# Side-chain substitutions in a nanobody against a TfoX domain protein

The target was a TfoX N-terminal domain-containing protein from Eubacteriales.

Target sequence: MGYPEDGVVQTWLDALQGLNVRVKKMFGCYCLYCDNQPVGWLHEGVLSLREVGLTYLPDHLKRPSPGDSIQEIPIPLDDCHCLWLPQAVQDTADRRKEQGKGPHERKSRG

Starting nanobody (VHH): QVQLVESGGGLVQPGGSLRLSCAASGFILEYDVMTWVRQAPGKGPEWIAVILGSRATGRTDSTKGRFTISRDNAKNTLYLQMTSLKPEDTALYYCAKDDPSYGEDLFDYRGPGTQVTVSS

Structure prediction before any mutation:
Amino acid sequence: MGYPEDGVVQTWLDALQGLNVRVKKMFGCYCLYCDNQPVGWLHEGVLSLREVGLTYLPDHLKRPSPGDSIQEIPIPLDDCHCLWLPQAVQDTADRRKEQGKGPHERKSRG
Amino acid sequence: QVQLVESGGGLVQPGGSLRLSCAASGFILEYDVMTWVRQAPGKGPEWIAVILGSRATGRTDSTKGRFTISRDNAKNTLYLQMTSLKPEDTALYYCAKDDPSYGEDLFDYRGPGTQVTVSS
């Protein structure tokens, strides 16, 4: 029997307290949002953060090469308390916004 | 304006393969969470696969690894490769742009769907 996913997800969310973050469960993993931008995946204790070109991440993280099919940086649970992590999540969200103007908002009223 | 248009459905024999396409306009697929969903007659919607950026994952219980989501960024088009099709895969298949403001309601950000019918 493994640990409940909710407990591991809560550990990540606690580490990111102070940011506007939330998760959405998808197929046994969670999509992490910051400021309503999808910044990565939480699955089996790993946060797979979208690769957006941050320059300050520690060298031990395995970053994709340009052209790789997976453009995400796996961050192990052991790093969830690292001081760079909240800024990395926020900057990923901010760069996502910069790359495209906010989505055209459609009114969903009749 | 966001538009999603699915294609590639049709009638296929059990064991066959289909590749569904979802052409998107009004946003860049690569930057959003995109999903394939199916709905069989009289059933609720079933989320099949999801892609964020270049990373893709799909459910394994009902599809048993037979369906693969992918994307062509140059064409702004989402794909669902379906193999070893079974009668229980018969459904309307549609792609959806995930909106973080909606839980499982994707109606404002989905296409009209393409019918897949698996029958002898």
């Amino acid at each position: 029997m493994g640990y409940p996913e909710d407990g591991v997800v809560q550990t990540w969310l606690d580490a990111l307290q102070g940011l506007n973050v939330r998760v959405k469960k998808m197929f046994g993993c969670y999509c992490l949002y910051c400021d309503n931008q999808p910044v990565g995946w939480l699955h089996e204790g790993v946060l797979s953060l979208r690769e957006v070109g941050l320059t300050y991440l520690p060298d031990h993280l395995k970053r994709p090469s340009p052209g790789d099919s997976i453009q995400e940086i796996p961050i192990p649970l052991d790093d969830c308390h690292c001081l760079w992590l909240p800024q990395a999540v926020q900057d990923t969200a901010d760069r996502r916004k910069e790359q495209g103007k906010g989505p055209h908002e459609r009114k969903s009223r009749g | 304006q966001v538009q999603l248009v699915e294609s590639g459905g049709g009638l296929v024999q059990p064991g066959g393969s289909l590749r569904l396409s979802c052409a998107a306009s009004g946003f860049i697929l690569e930057y959003d969470v995109m999903t394939w969903v199916r709905q069989a007659p009289g059933k609720g919607p079933e989320w099949i696969a999801v892609i964020l950026g270049s990373r893709a994952t799909g459910r394994t219980d009902s599809t048993k690894g037979r369906f693969t989501i992918s994307r062509d960024n140059a064409k702004n088009t989402l794909y669902l490769q379906m193999t070893s099709l079974k009668p229980e895969d018969t459904a309307l298949y549609y792609c959806a742009k995930d909106d973080p403001s909606y839980g499982e309601d994707l109606f404002d950000y989905r296409g009209p769907g393409t019918q897949v019918t698996v029958s002898s």

The site on the target spanned strands bearing aromatic residues (Tyr33, Trp41) and charged ones (Arg22, Lys24, Arg50, Glu72). Loops contributed Met26, Phe27 and Ile70, and a helix supplied Arg96, Gln99 and Gly100.

Every structure here, and every gain, loss or tie, was estimated by computation rather than measured. Residues are numbered sequentially along each chain, not by an antibody scheme, and CDR1 to CDR3 are the nanobody's binding loops. Each trial altered the best nanobody so far, called the working design, and was compared with it.

## Trial 1: Asp32→Glu

Asp32 in CDR1 had no assignable contacts, because the starting nanobody could not be placed reliably on the target. With glutamate introduced, the predicted verdict for binding was improvement, and this became the working design. Glu32 only grazed target Arg96 and Gly100. Its longer reach may have brought negative charge nearer the arginine, though such light contact explains little.

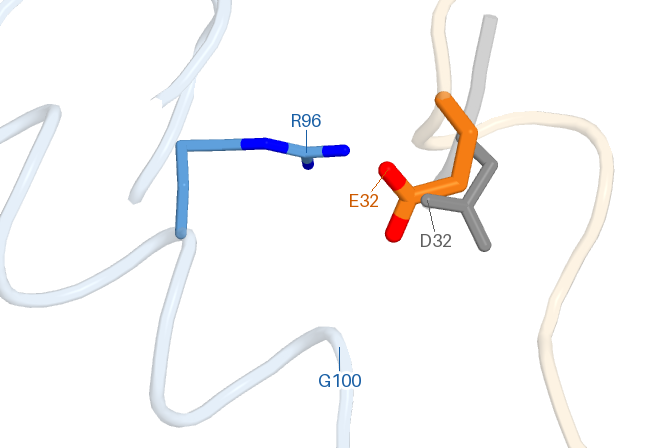
Asp32→Glu near target Arg96 and Gly100, with the old side chain gray, the new one orange and target residues blue. These views use one predicted model apiece and draw its polar contacts as dashes; only those that persist from model to model count as bonds in the text.

## Trial 2: Arg59→His/Pro100→Ala

Arg59 in CDR2 rested against target Phe27, while Pro100 in CDR3 had no consistent partner. The pair's predicted consequence for complex formation was a loss. The variant had no dependable binding pose, and neither substitution could be blamed alone.

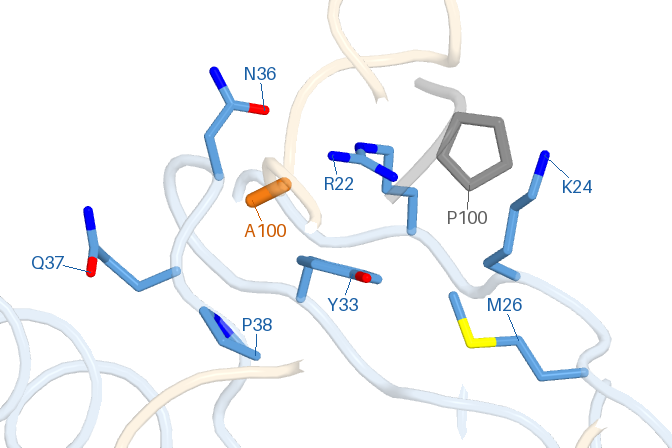
Pro100→Ala, laid onto the earlier pose, near target Arg22, Tyr33 and Asn36.

## Trial 3: Phe27→Thr/Ser54→Val

The nanobody's Phe27, in CDR1, brushed target Gly100. Ser54 in CDR2 lay against target Ile70 and hydrogen-bonded to Glu72 through both backbone and side chain. For binding, the pair was predicted to be detrimental, and no reliable pose emerged. Valine lacks serine's hydroxyl, a plausible cost that this trial did not isolate.

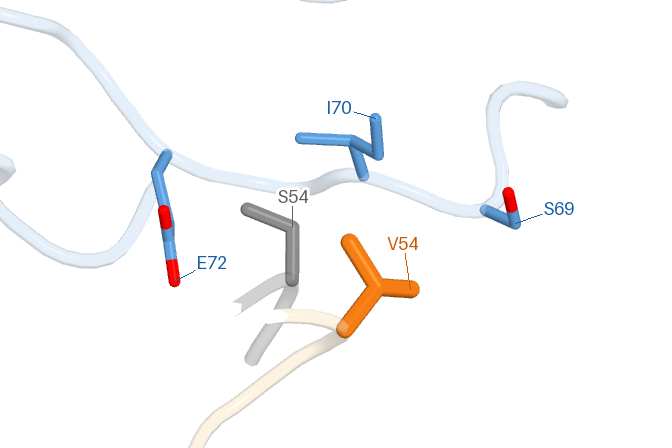
Ser54→Val, laid onto the earlier pose, near target Ser69, Ile70 and Glu72.

## Trial 4: Pro100→Asp

Pro100, still without a steady target contact, was now changed alone. With aspartate in place, the computed verdict was impaired binding, and the nanobody's placement became uncertain. Proline restricts the backbone, so it may have been holding CDR3 in a useful shape.

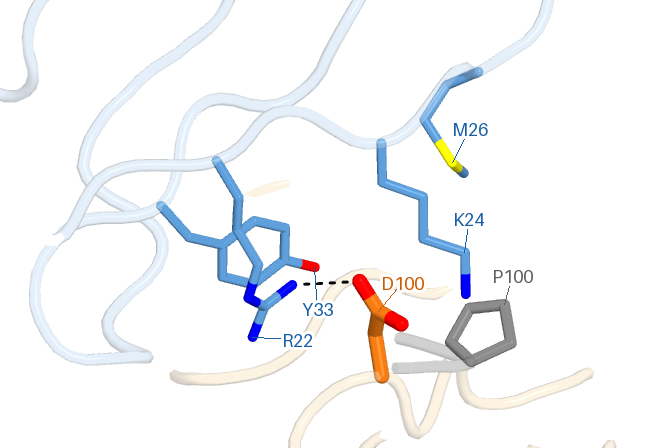
Pro100→Asp with target Arg22, Lys24, Met26 and Tyr33.

## Trial 5: Asp99→Met

Asp99 in CDR3 made no lasting contact with the target. Methionine made essentially no difference to predicted complex formation and was not kept.

The pose shifted, however. Met99 formed a backbone hydrogen bond to target Lys24, the nanobody's Tyr31 formed one to target Arg50, and its Glu32 gained a salt bridge with target Arg96. Meanwhile Ser54 lost its hydrogen bonds to target Glu72, perhaps cancelling those gains.

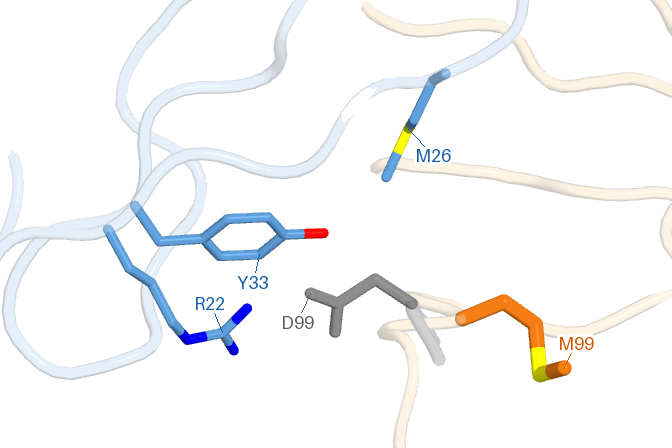
Asp99→Met with target Arg22, Met26 and Tyr33.

## Trial 6: Ile28→Arg/Tyr31→Phe

In CDR1, Ile28 skimmed target Gln99, while Tyr31 leaned on target Arg96 and made a backbone hydrogen bond to it. For modelled binding, these substitutions were detrimental, leaving no trustworthy pose. Either added positive charge near target Arg96 or the missing tyrosine hydroxyl could have been responsible.

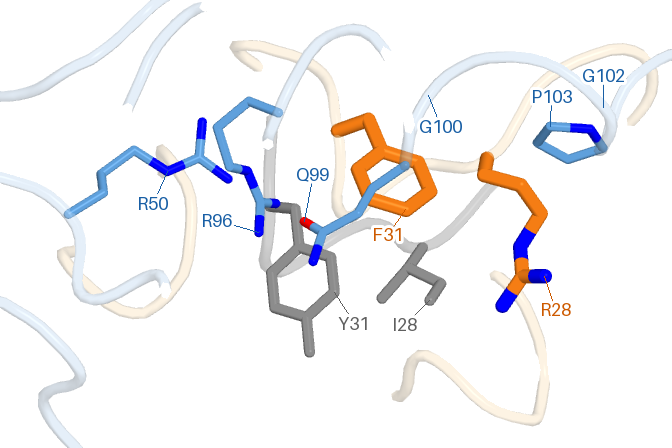
Ile28→Arg/Tyr31→Phe with target Arg50, Arg96, Gln99 and Gly100.

## Trial 7: Arg55→His

Arg55 in CDR2 packed against target Trp41 and hydrogen-bonded to His43. When histidine was introduced, the predicted verdict was no appreciable change, so arginine stayed. His55 still met target Trp41 and bonded to Glu72 instead, suggesting that either side chain could combine packing with a polar contact.

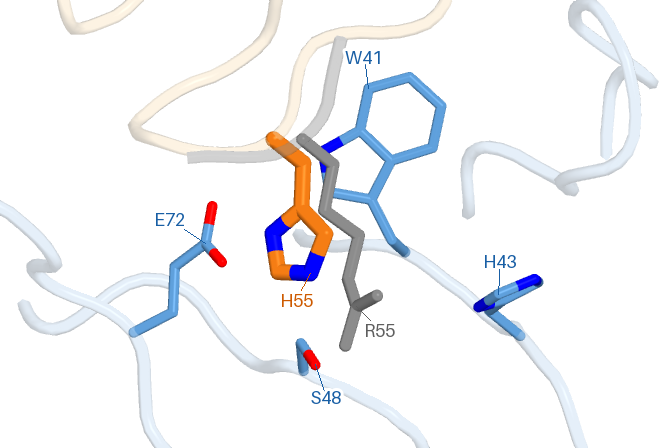
Arg55→His with target Trp41, His43, Ser48 and Glu72.

## Trial 8: Ser101→Gly

Ser101 in CDR3 lightly touched target Arg22. The computed consequence of glycine for complex formation was negligible, and serine was retained. Gly101 had no regular partner, and the nanobody's Tyr31 lost its backbone hydrogen bond to target Arg96. The serine side chain apparently contributed little.

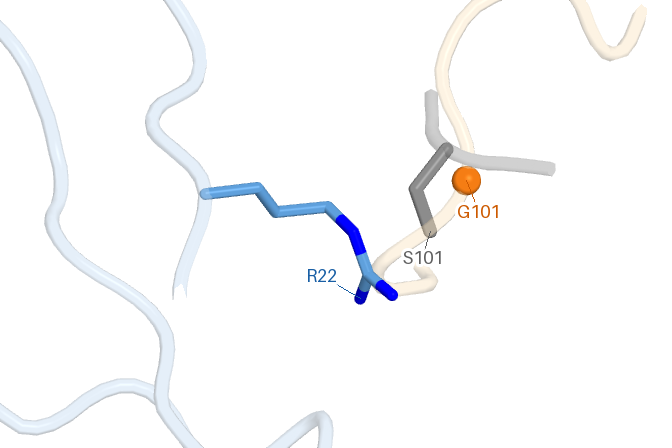
Ser101→Gly beside target Arg22.

## Trial 9: Val50→Tyr/Asp105→Phe

Val50 in CDR2 sat against target Met26, Phe27 and Trp41, whereas Asp105 in CDR3 had no stable contact. For binding, the pair was predicted to be highly beneficial, and both substitutions entered the working design.

Tyr50 packed against target Met26 and Phe27. The nanobody's Thr57 now reached target Cys29 and Trp41 and hydrogen-bonded to the Met26 backbone. An aromatic ring plausibly suited this hydrophobic loop. Phe105 had no steady contact in this model, but its share of the gain could not be separated from tyrosine's.

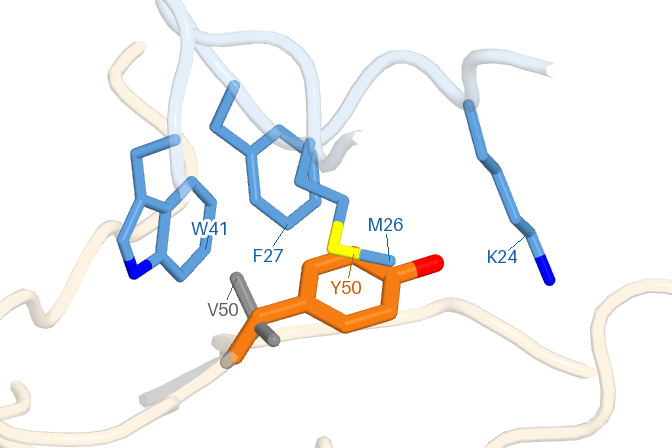
Val50→Tyr with target Lys24, Met26, Phe27 and Trp41.

## Trial 10: Arg55→Val

Arg55 now lay across target Cys29, Trp41 and His43, hydrogen-bonding to the last. With valine there, the predicted verdict was severely impaired binding, and no convincing pose remained. Unlike the histidine tolerated earlier, valine probably lacked the reach and polarity for this surface.

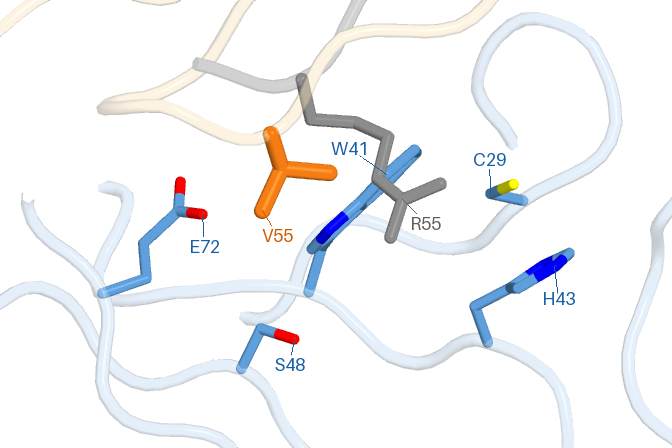
Arg55→Val with target Cys29, Trp41, His43 and Glu72.

## Trial 11: Arg55→Gly/Pro100→Gly

Arg55 held those same contacts. Pro100 by now packed against target Tyr33 and Asn36, with a backbone hydrogen bond to Arg22. The modelled consequence of the glycines for complex formation was a large loss.

Gly55 merely brushed target Ser69 and Ile70, and Gly100 kept only the backbone bond. The pose moved, gaining contacts such as a salt bridge from Glu30 to target Arg50, but separating Val33 from target Met26 and Leu52 from target Pro38. Lost packing and looser loops may both have mattered.

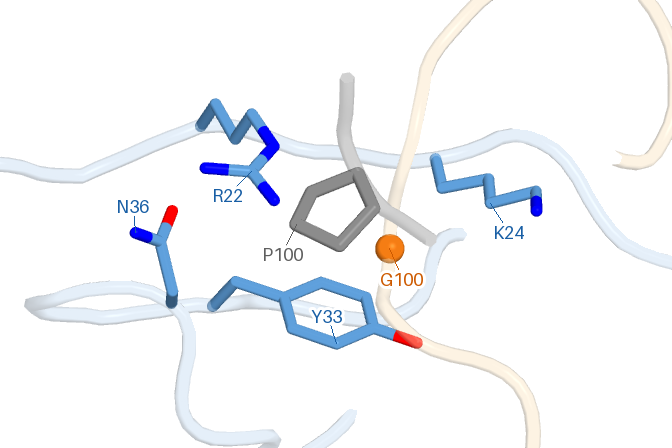
Pro100→Gly with target Arg22, Lys24, Tyr33 and Asn36.

## Trial 12: Leu106→Ser

Leu106 in CDR3 had no persistent contact with the target. For predicted binding, serine was beneficial, and it was carried forward. Ser106 hydrogen-bonded to target Lys24, and the nanobody's Tyr102 gained a backbone bond to that lysine, although Arg55 left target Cys29. A small polar group seemed to suit the lysine's surroundings better than leucine.

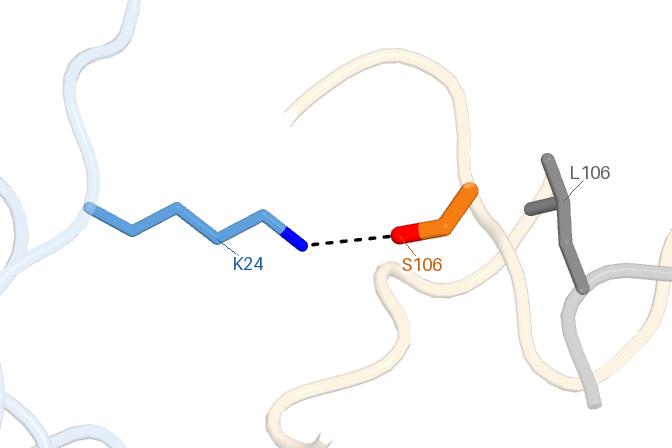
Leu106→Ser beside target Lys24, with the old binder laid onto the new pose.

## Trial 13: Asp98→Ile

Asp98 in CDR3 formed a salt bridge with target Lys24 and a hydrogen bond to Tyr33. Once isoleucine was introduced, the computed verdict for binding was a major impairment.

Ile98 scarcely reached target Tyr33. The nanobody's Asp99 and Tyr102 lost their backbone bonds to target Lys24, and new contacts elsewhere did not compensate. The carboxylate had probably anchored CDR3 to this strand, which a hydrocarbon could not do.

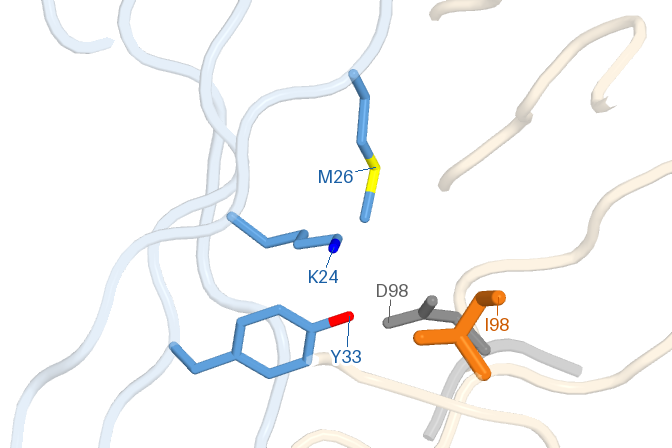
Asp98→Ile with target Lys24, Met26 and Tyr33.

## Trial 14: Phe27→Gln/Tyr31→Gln

The nanobody's Phe27 had no steady partner, while Tyr31 lay along target Arg96, Gln99 and Gly100. The predicted consequence for complex formation was a heavy loss.

Gln27 remained unengaged, and Gln31 touched only target Gly100. Ser54 lost its hold on target Ile70 and Glu72, though Arg55 gained a salt bridge to the latter. Reduced packing on the helix was a possible cause, as was losing internal support from the nanobody's Phe27.

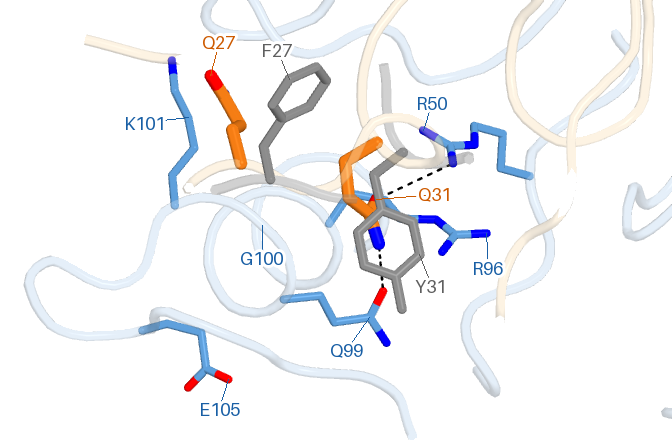
Phe27→Gln/Tyr31→Gln with target Arg96, Gln99 and Gly100.

## Trial 15: Tyr31→Glu/Thr57→Tyr

Tyr31 covered the same helix, and Thr57 in CDR2 touched target Cys29 and Trp41 while hydrogen-bonding to the Met26 backbone. For binding, the pair was computed to be strongly detrimental.

Glu31 made salt bridges with target Arg50 and Arg96 and still met Gln99 and Gly100. Tyr57 packed against target Phe27 and Cys29 but lacked threonine's hydrogen bond. The new charge pairs apparently could not offset losing the ring at 31, the small polar residue at 57, or both.

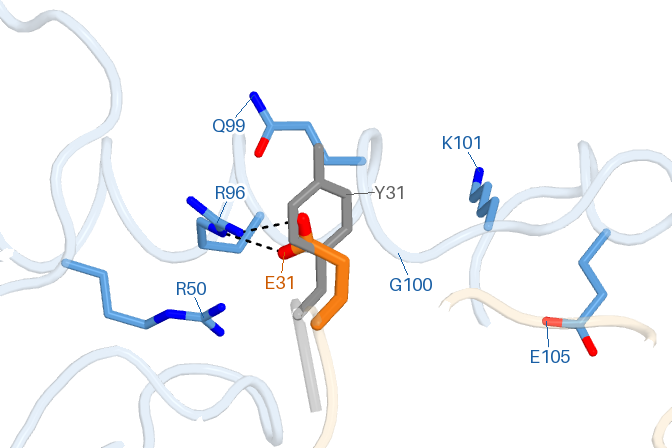
Tyr31→Glu with target Arg50, Arg96, Gln99 and Gly100.

## Trial 16: Leu52→Phe

Leu52 in CDR2 nestled against target Pro38, Gly40, Trp41 and Arg50, with a backbone hydrogen bond to Trp41. With phenylalanine introduced, the predicted verdict was improved binding, and the working design took it up.

Phe52 kept those packing partners and added target Cys31 and Val39, while Arg55 regained target Cys29. The larger ring probably filled the space better, outweighing the loss of backbone bonds from position 52 to target Trp41 and from Glu30 to target Arg50.

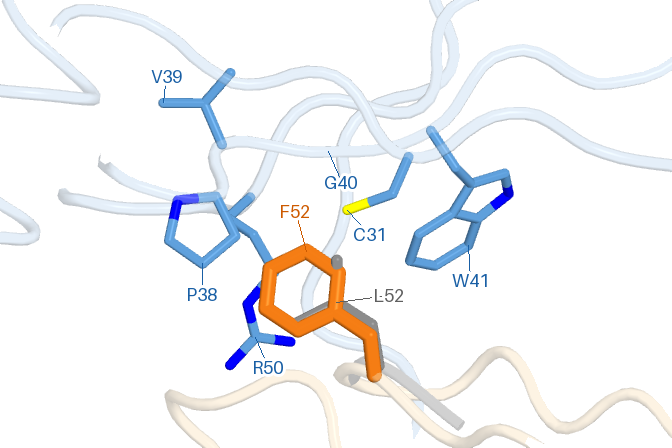
Leu52→Phe with target Cys31, Pro38, Val39, Gly40, Trp41 and Arg50.

## Trial 17: Tyr50→Trp

Tyr50 rested on target Met26 and Phe27. The computed consequence of tryptophan for complex formation was a loss.

Trp50 additionally reached target Cys29 and hydrogen-bonded to the Met26 backbone. However, the nanobody's Thr57 lost its own bond to that backbone, and Ser54 came away from target Ile70. The bulkier ring may have gained its contacts at its neighbours' expense.

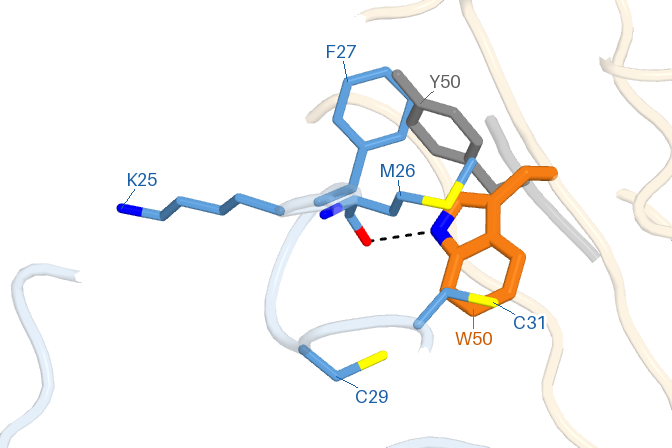
Tyr50→Trp with target Met26, Phe27 and Cys29.

## Trial 18: Tyr102→Glu

Tyr102 in CDR3 made backbone hydrogen bonds to target Arg22 and Lys24. For predicted binding, glutamate was about neutral, and tyrosine stayed. Glu102 preserved those bonds, although Pro100 slipped off target Asn36. Because this position bonded through its backbone, the side chain probably mattered little.

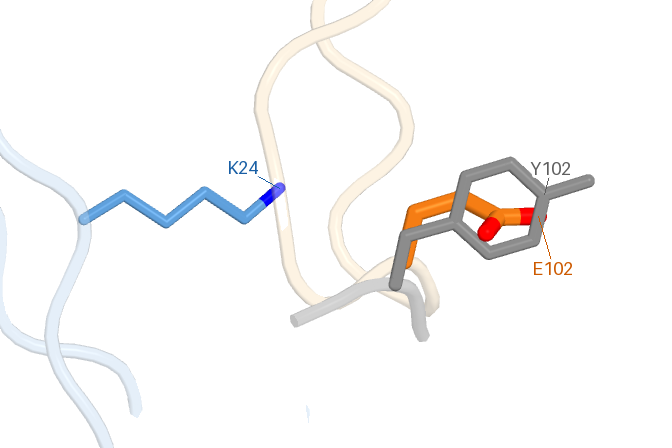
Tyr102→Glu beside target Lys24.

## The final design

The best design overall carried Asp32→Glu/Val50→Tyr/Leu52→Phe/Asp105→Phe/Leu106→Ser. It was predicted to bind far better than the start, with a confidently modelled interface in which Phe105 now lay against target Lys24 and Met26.

Final sequence: QVQLVESGGGLVQPGGSLRLSCAASGFILEYEVMTWVRQAPGKGPEWIAYIFGSRATGRTDSTKGRFTISRDNAKNTLYLQMTSLKPEDTALYYCAKDDPSYGEFSFDYRGPGTQVTVSS

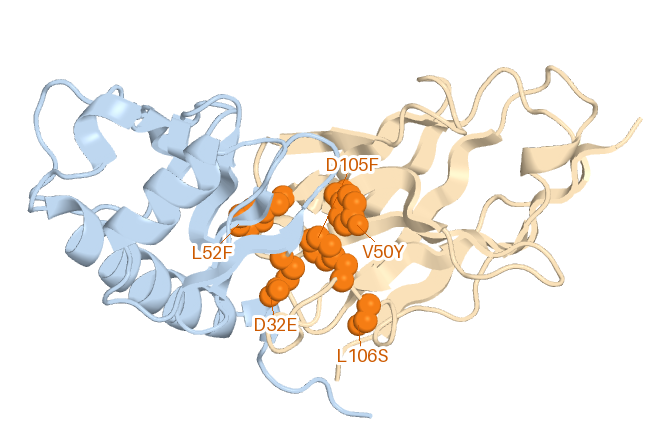
The final complex, with the target pale blue, the binder pale orange and side chains that differ from the start as orange spheres.

## What this target wants from a binder

In CDR2, the predictions favored aromatic rings of suitable size: Phe52 against the target strand from Pro38 to Trp41, and Tyr50, rather than tryptophan, against target Met26 and Phe27. Position 55 suited arginine or histidine, both able to pack against target Trp41 and form a hydrogen bond. Small hydroxyl residues at 54 and 57 bonded to target Glu72 and the Met26 backbone respectively, though neither was tested alone.

In CDR3, the models favored Asp98 paired with target Lys24, proline at 100 and serine at 106, while positions 99, 101 and 102 tolerated the substitutions tried. In CDR1, Glu30 paired with target Arg50, Tyr31 covered the target helix, and glutamate outranked aspartate at 32.

The predictions argued against a short nonpolar residue at 55, removing the charge at 98 or replacing Pro100. Every pair that replaced Tyr31 also ranked lower. Extra contacts alone were a poor guide, since several variants gained them while disturbing others and fared no better.